# Fitting a nanobody to a glutaredoxin domain

A tryptophan sits in a loop of the glutaredoxin domain-containing protein from Arcella intermedia, just ahead of a helix bearing a tyrosine and an arginine. Together with neighboring loops and an acidic helix tip, these form the site for a 117-residue nanobody.

Target: MTSPDSFIQETLNAHPVVVFSKSWCGYCTRVKGLFTKIGVTYHDVDLEKVSNGSGIQQTLKKMTGQSTVPSVWIGKKFVGGCDDTHRLHSNGKLKELLQNAQVSSNL

Starting binder: QVQLQESGGGLVQPGGSLRLSCAASGSVFSDDFMGWYRQAPGKQREPVAISDDGDFRKYAEPVKGRFTISRDNAQNKVYLQMNSLKPEDTAVYYCWLEREGEPERSWGQGTQVTVSS

All structures and outcomes here are computed, and none has been checked by experiment. Numbering runs sequentially along each chain and follows no antibody scheme.

At the start, binder residues P47, I50, K58 and A60 surround the target's tryptophan, W24. The binder's CDR1 loop meets target G26, Y27 and R30, while CDR3 reaches from W24 across to C82 and D83. Each mutant is built on the best design so far, called the baseline, and compared with it.

## 1. F33->D

Binder F33, in CDR1, rests against target G26, Y27 and R30. With aspartate in its place, the predicted hold on the target is looser.

No reliable arrangement of the complex emerges, so the aspartate's contacts are unknown. Losing the ring's packing is a plausible cost in this background. The baseline stays.

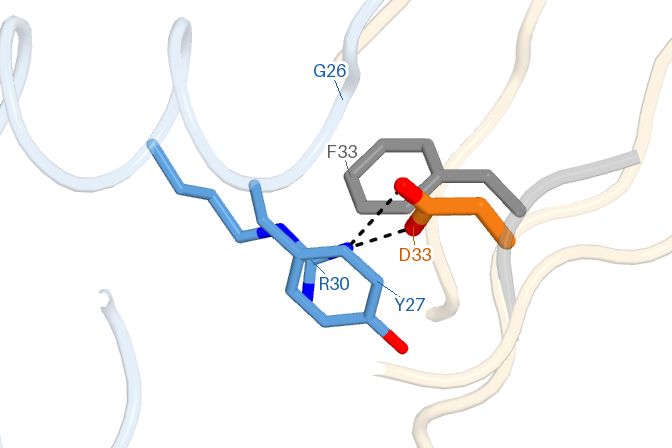
F33->D beside target G26, Y27 and R30, with the old side chain in gray, the new one in orange and target residues in blue. In every panel, a dashed line is a polar contact in that particular model; only those that persist from model to model count as bonds in the text.

## 2. P103->A

Binder P103, in CDR3, grazes target S67 and T68. In the presence of alanine, modelled binding appears unaffected.

A103 keeps only a faint contact with T68. The proline ring probably contributes little at this edge of the interface, and the mutation is not kept.

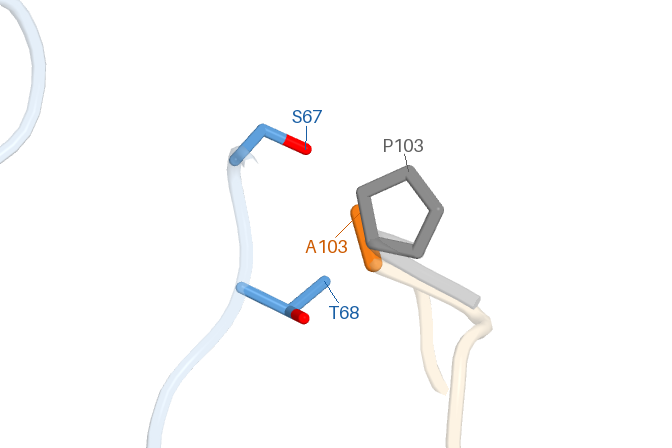
P103->A near target S67 and T68.

## 3. R99->S + E100->V

In CDR3, binder R99 only brushes target Y27. Its neighbor E100 lies against target Y27, C82 and D83, hydrogen-bonding to the backbone of the last two and, through its own backbone, to Y27. The double mutant's predicted affinity comes out far behind the baseline's.

The complex cannot be placed with confidence. Valine is short and cannot replace glutamate's side-chain hydrogen bonds, which makes it the likelier culprit, although the mutations are not separated. Both are dropped.

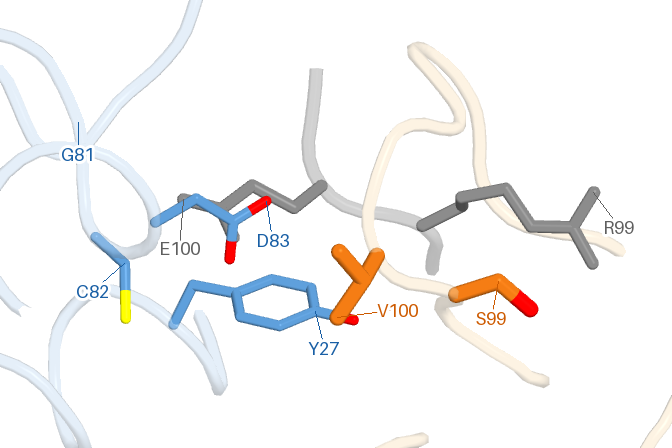
R99->S + E100->V with target Y27, G81, C82 and D83.

## 4. R105->K

Binder R105, in CDR3, hydrogen-bonds to the backbone of target W24. Changing it to lysine leaves the predicted hold neither tighter nor looser.

K105 retains the positive charge but finds no lasting partner on the target, suggesting that this hydrogen bond is dispensable. The baseline keeps arginine.

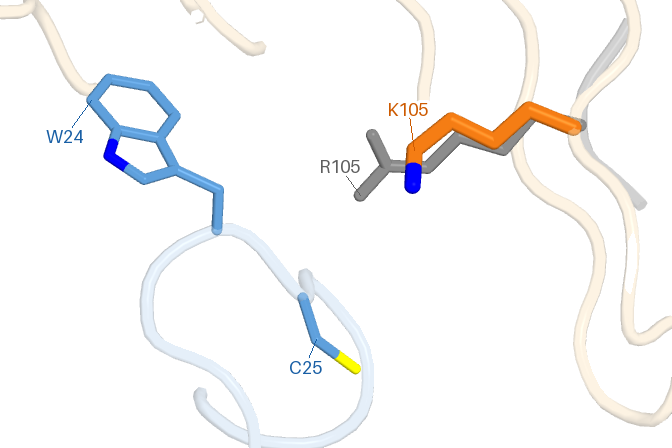
R105->K near target W24 and C25.

## 5. Y59->V

Binder Y59, in CDR2, makes glancing contact with target W24. With valine here, computed binding appears unchanged.

V59 is just as marginal a neighbor of W24, so the aromatic ring seems unnecessary for enclosing the tryptophan. The starting design remains the baseline.

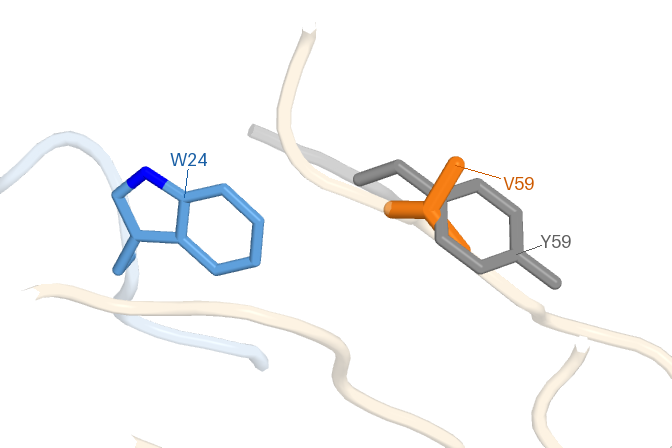
Y59->V beside target W24.

## 6. D32->N

Binder D32, in CDR1, lightly touches target Y27. Set against the baseline, the asparagine mutant comes out ahead in predicted affinity.

N32 still only skims Y27, but binder D31 gains a salt bridge to target R30, while binder E98 loses its hydrogen bond to the target's G26 backbone. Removing one of two adjacent negative charges may let the loop settle with D31 facing the arginine. N32 joins the baseline.

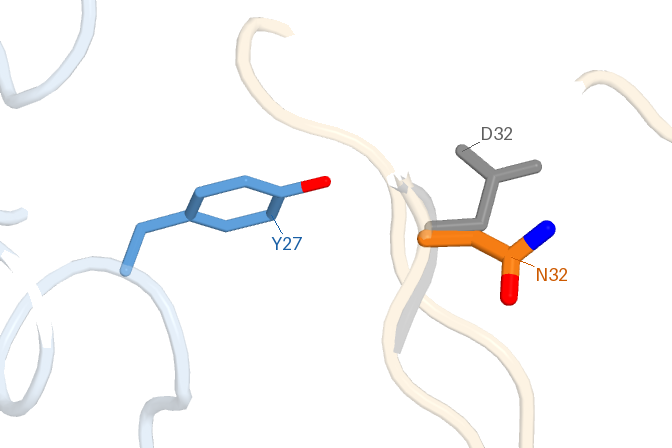
D32->N beside target Y27.

## 7. N32->W + K58->F

Binder N32 sits at the fringe of target Y27. Binder K58, in CDR2, lies along target W24 and hydrogen-bonds to the S23 backbone. With both made aromatic, the predicted hold is far looser.

There is no dependable structure to inspect. Phenylalanine cannot supply lysine's hydrogen bond, and tryptophan may crowd CDR1, so either or both could be responsible. Neither is kept.

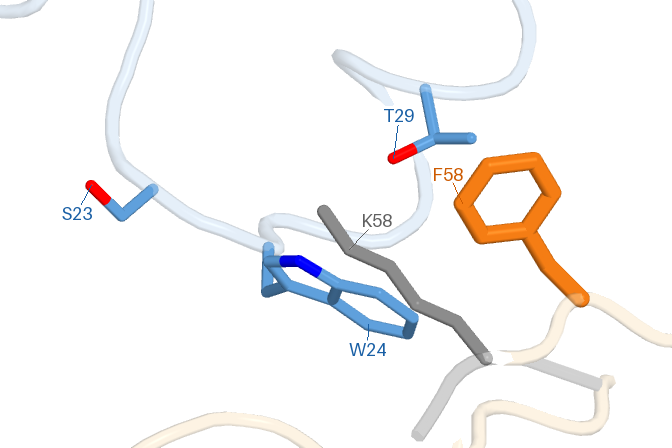
K58->F with target S23, W24 and T29.

## 8. G101->H

Binder G101, in CDR3, has no side chain and scarcely reaches target T68. In the presence of histidine, modelled binding appears enhanced.

H101 presses against target D83 and hydrogen-bonds to it, and binder D31 no longer sits close to that like charge. A polar ring probably helps by filling unused space and giving the acid a partner. H101 is carried forward alongside N32.

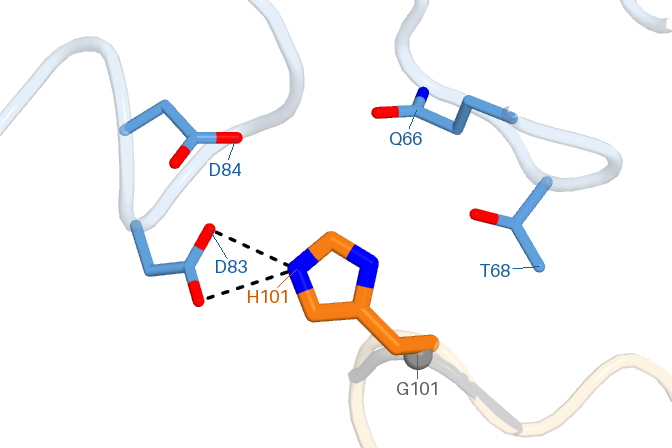
G101->H among target Q66, T68, D83 and D84.

## 9. F33->I

The ring of binder F33 spans target G26, Y27 and R30. The isoleucine mutant's predicted affinity falls far behind the baseline's.

I33 reaches G26 and Y27 but misses R30, and binder H101 loses its packing against target D83. Binder D53 gains a salt bridge to R30 and binder E98 regains its bond to G26, without making up the difference. A branched aliphatic chain seems a poor substitute for the flat ring, and F33 stays.

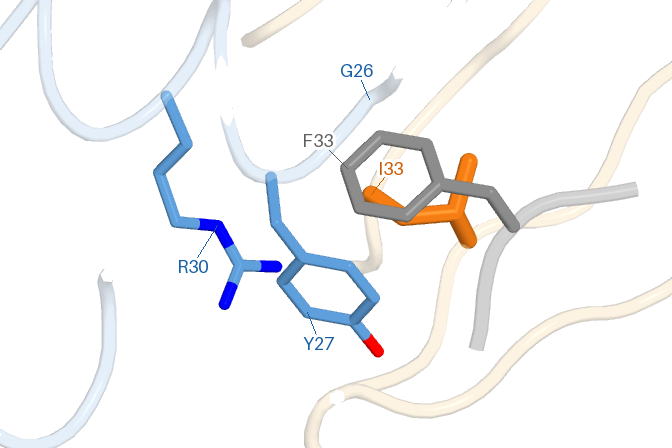
F33->I with target G26, Y27 and R30.

## 10. P103->L

Binder P103 lies just within reach of target S67 and T68. Changing it to leucine makes the expected hold neither tighter nor looser.

L103 does settle against S67, but a greasy side chain probably gains little from meeting a small polar residue at the rim. The baseline is unchanged.

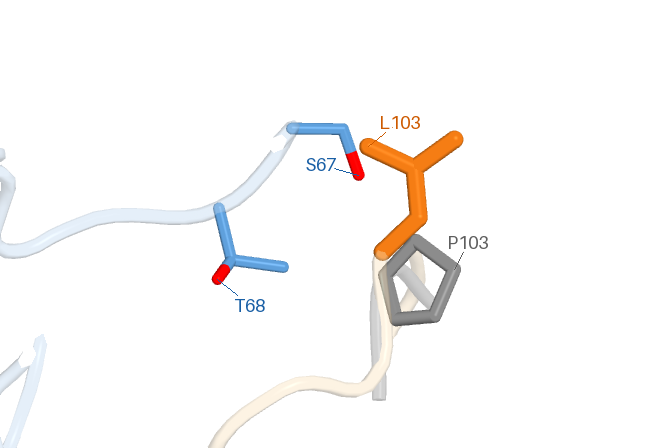
P103->L near target S67 and T68.

## 11. N32->D + D53->G

Binder N32 brushes target Y27, while D53, in the binder's CDR2, has no consistent target contact. With both mutations present, predicted binding appears diminished.

Neither position changes its own contacts. However, binder D31 loses its salt bridge to target R30 and binder E98 bonds to target G26 again, reversing mutant 6. That points toward the restored charge at position 32, though glycine could also loosen CDR2. Both are discarded.

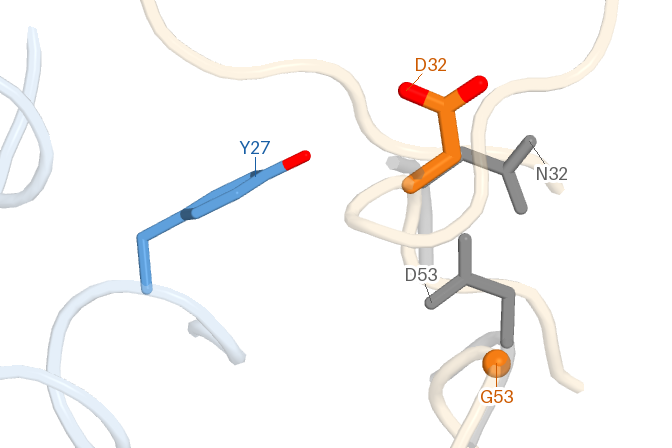
N32->D + D53->G with target Y27.

## 12. E100->H

Binder E100 bridges target Y27 and the backbone of C82 and D83. In computed affinity, the histidine mutant comes out far behind the baseline.

H100 keeps the Y27 contacts and hydrogen-bonds to D83, but loses the bonds to the C82 and D83 backbone. Binder H101 also loses its grip on D83. Backbone NH groups at the start of a helix welcome a carboxylate, which may be why glutamate suits this spot despite the nearby acid. E100 stays.

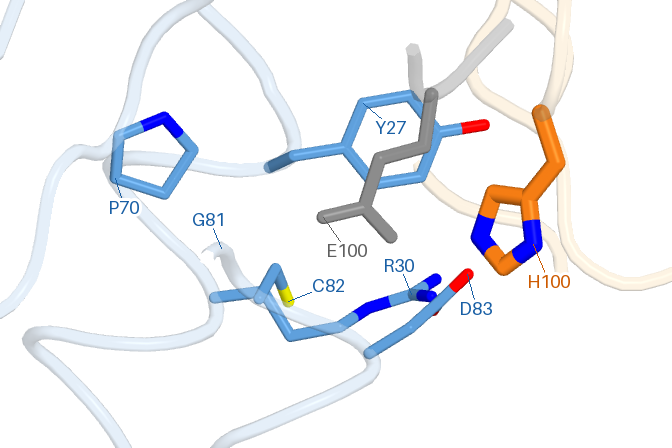
E100->H among target Y27, R30, P70, G81, C82 and D83.

## 13. F33->L

Binder F33 covers target G26, Y27 and R30. Swapping it for leucine makes the predicted hold far looser.

L33 retains G26 and Y27 but loses R30, with no other contact changes. As with isoleucine, hydrophobicity alone seems insufficient when the side chain misses the arginine. The baseline stands.

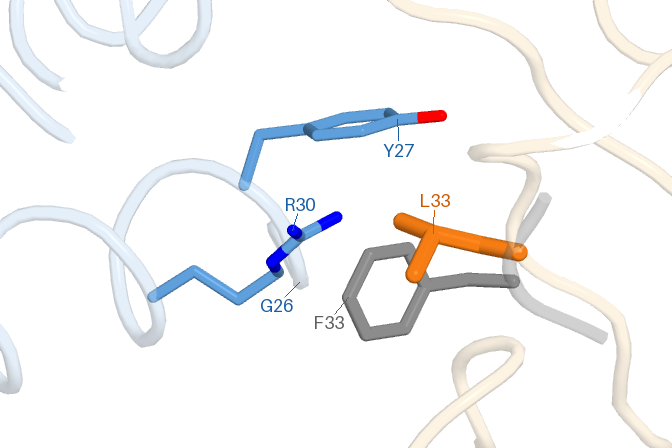
F33->L with target G26, Y27 and R30.

## 14. H101->G + R105->Y

Binder H101 leans on and hydrogen-bonds to target D83, while binder R105 bonds to the target's W24 backbone. In the presence of this pair of mutations, modelled binding appears diminished.

G101 only grazes target T68, Y105 has no stable contact, and binder D31 is again near the like charge of D83. Mutants 4 and 8 suggest that losing histidine is the main cost, although tyrosine is not tested alone. Neither mutation is kept.

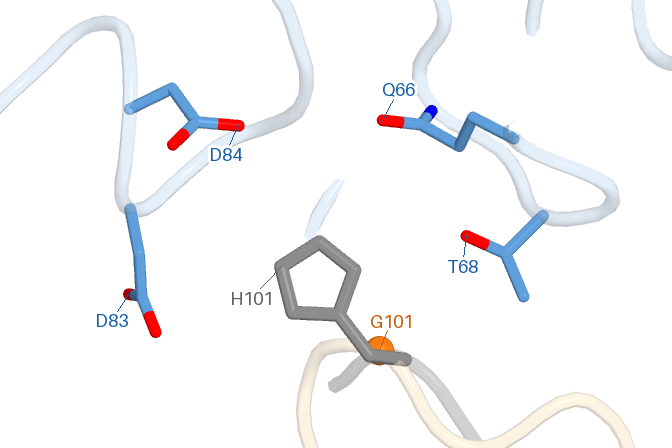
H101->G among target Q66, T68, D83 and D84.

## 15. F33->V

Here valine replaces binder F33, the ring lying across target G26, Y27 and R30. Predicted affinity comes out far behind the baseline.

V33 contacts G26 and Y27 but falls short of R30. Binder D53 pairs with R30 and binder E98 bonds to G26, again without rescue. All three aliphatic replacements miss the arginine, strengthening the inference that position 33 needs to engage it. The mutation is dropped.

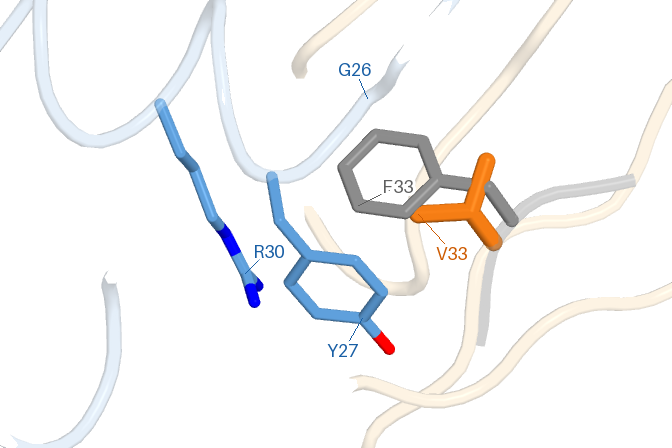
F33->V with target G26, Y27 and R30.

## 16. D52->S + Y59->F

In CDR2, binder D52 forms a salt bridge with target R30, and binder Y59 skims target W24. Changing both leaves the predicted hold neither tighter nor looser.

S52 hardly reaches R30, F59 remains peripheral, and binder E98 recovers its bond to target G26. The salt bridge may be worth little, or its loss may be offset by the other changes. The baseline stays.

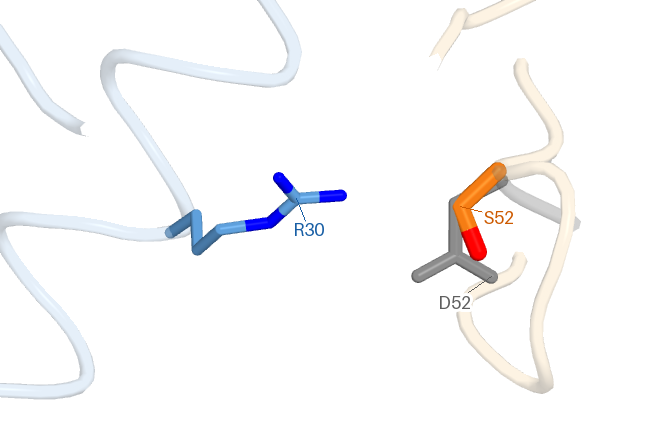
D52->S beside target R30.

## 17. F33->D + H101->Y

Binder F33 rests on target G26, Y27 and R30, and binder H101 engages target D83. With both mutations in place, predicted binding appears enhanced.

D33 lies against Y27 and forms a salt bridge with R30. Y101 fits against target Q66, G81 and D83 and hydrogen-bonds to both the side chain and backbone of D84. Binder I50 and F56 now meet G26, and binder D52 packs against R30. Meanwhile, binder D31 gives up its salt bridge, and binder E100 loses both its packing and its close charge repulsion with D83.

Aspartate probably engages the arginine by charge where phenylalanine used packing, while tyrosine reaches farther than histidine. Yet F33->D alone fares worse in the starting design, and H101->Y is never isolated, so the gain belongs to the pair in this background. Both enter the baseline.

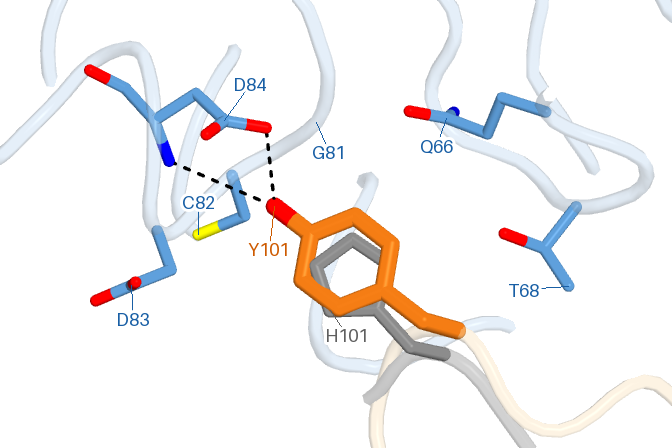
H101->Y among target Q66, T68, G81, C82, D83 and D84.

## 18. D31->S + F56->L

The backbone of binder D31 hydrogen-bonds to target Y27, and binder F56, in CDR2, covers target G26, T29 and R30. This mutant's expected affinity comes out behind the baseline's.

S31 only brushes Y27. L56 keeps the same neighbors, but binder I50 loses contact with G26 and binder K58 loses a hydrogen bond to T29. The fit around this helix seems to slacken, through either mutation or both. Neither is kept.

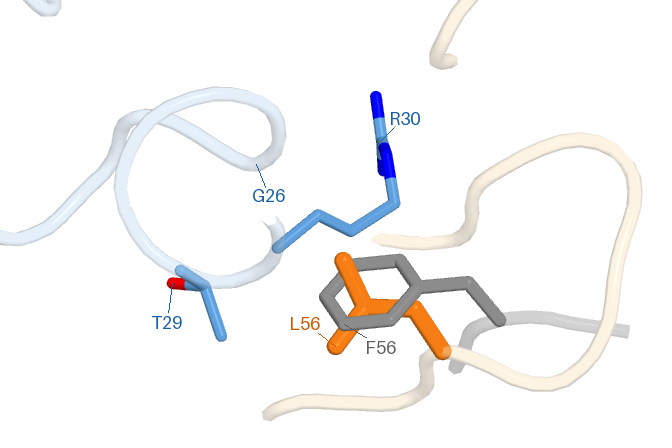
F56->L with target G26, T29 and R30.

## 19. K58->R + Y101->G

Binder K58 lies along target W24 and bonds to T29 and the S23 backbone. Binder Y101 contacts target Q66, G81, D83 and D84. After both changes, the predicted hold is looser.

R58 reproduces lysine's contacts, whereas G101 merely grazes target T68, and binder E100 is again close to the like charge of D83. Losing the tyrosine is the likelier cause. The baseline stays.

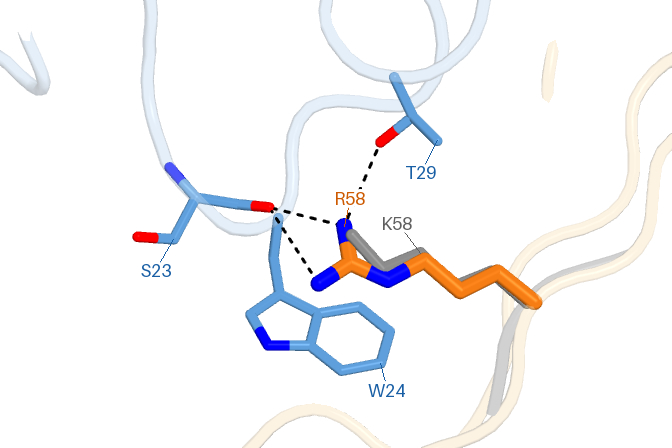
K58->R with target S23, W24 and T29.

## What this target wants

The best design is mutant 17, carrying D32->N + F33->D + G101->Y relative to the start. Its predicted binding is far better than the starting design's, and its interface is modelled with confidence.

Final binder: QVQLQESGGGLVQPGGSLRLSCAASGSVFSDNDMGWYRQAPGKQREPVAISDDGDFRKYAEPVKGRFTISRDNAQNKVYLQMNSLKPEDTAVYYCWLEREYEPERSWGQGTQVTVSS

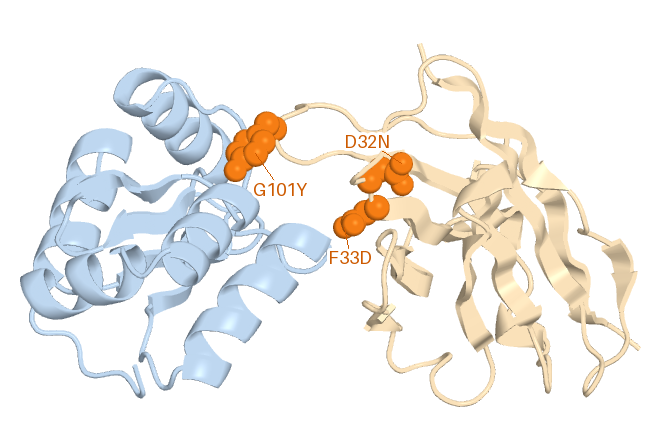
The final complex, with the target in pale blue, the binder in pale orange and side chains that differ from the start as orange spheres.

At the target's C82 to D84 helix tip, the predictions favor glutamate at binder position 100 to bond with the backbone, and a hydrogen-bonding ring at 101 to meet the acidic side chains. Histidine helps at 101, and the best design has tyrosine. Replacing E100 or returning 101 to glycine is disfavored in every mutant that tries it.

Around target Y27 and R30, they favor a side chain at binder position 33 that reaches both: phenylalanine, or aspartate in the company of N32 and Y101. Isoleucine, leucine and valine are the ones to avoid. Neutral asparagine is preferred to aspartate at 32, and binder D31 and F56 are worth retaining, although they are only changed together.

Target W24 remains enclosed by binder P47, I50, A60 and K58. The first three are untested, while 58 appears to suit a long hydrogen-bond donor. Binder positions 59, 103 and 105 tolerate the single substitutions tried but offer no predicted gain.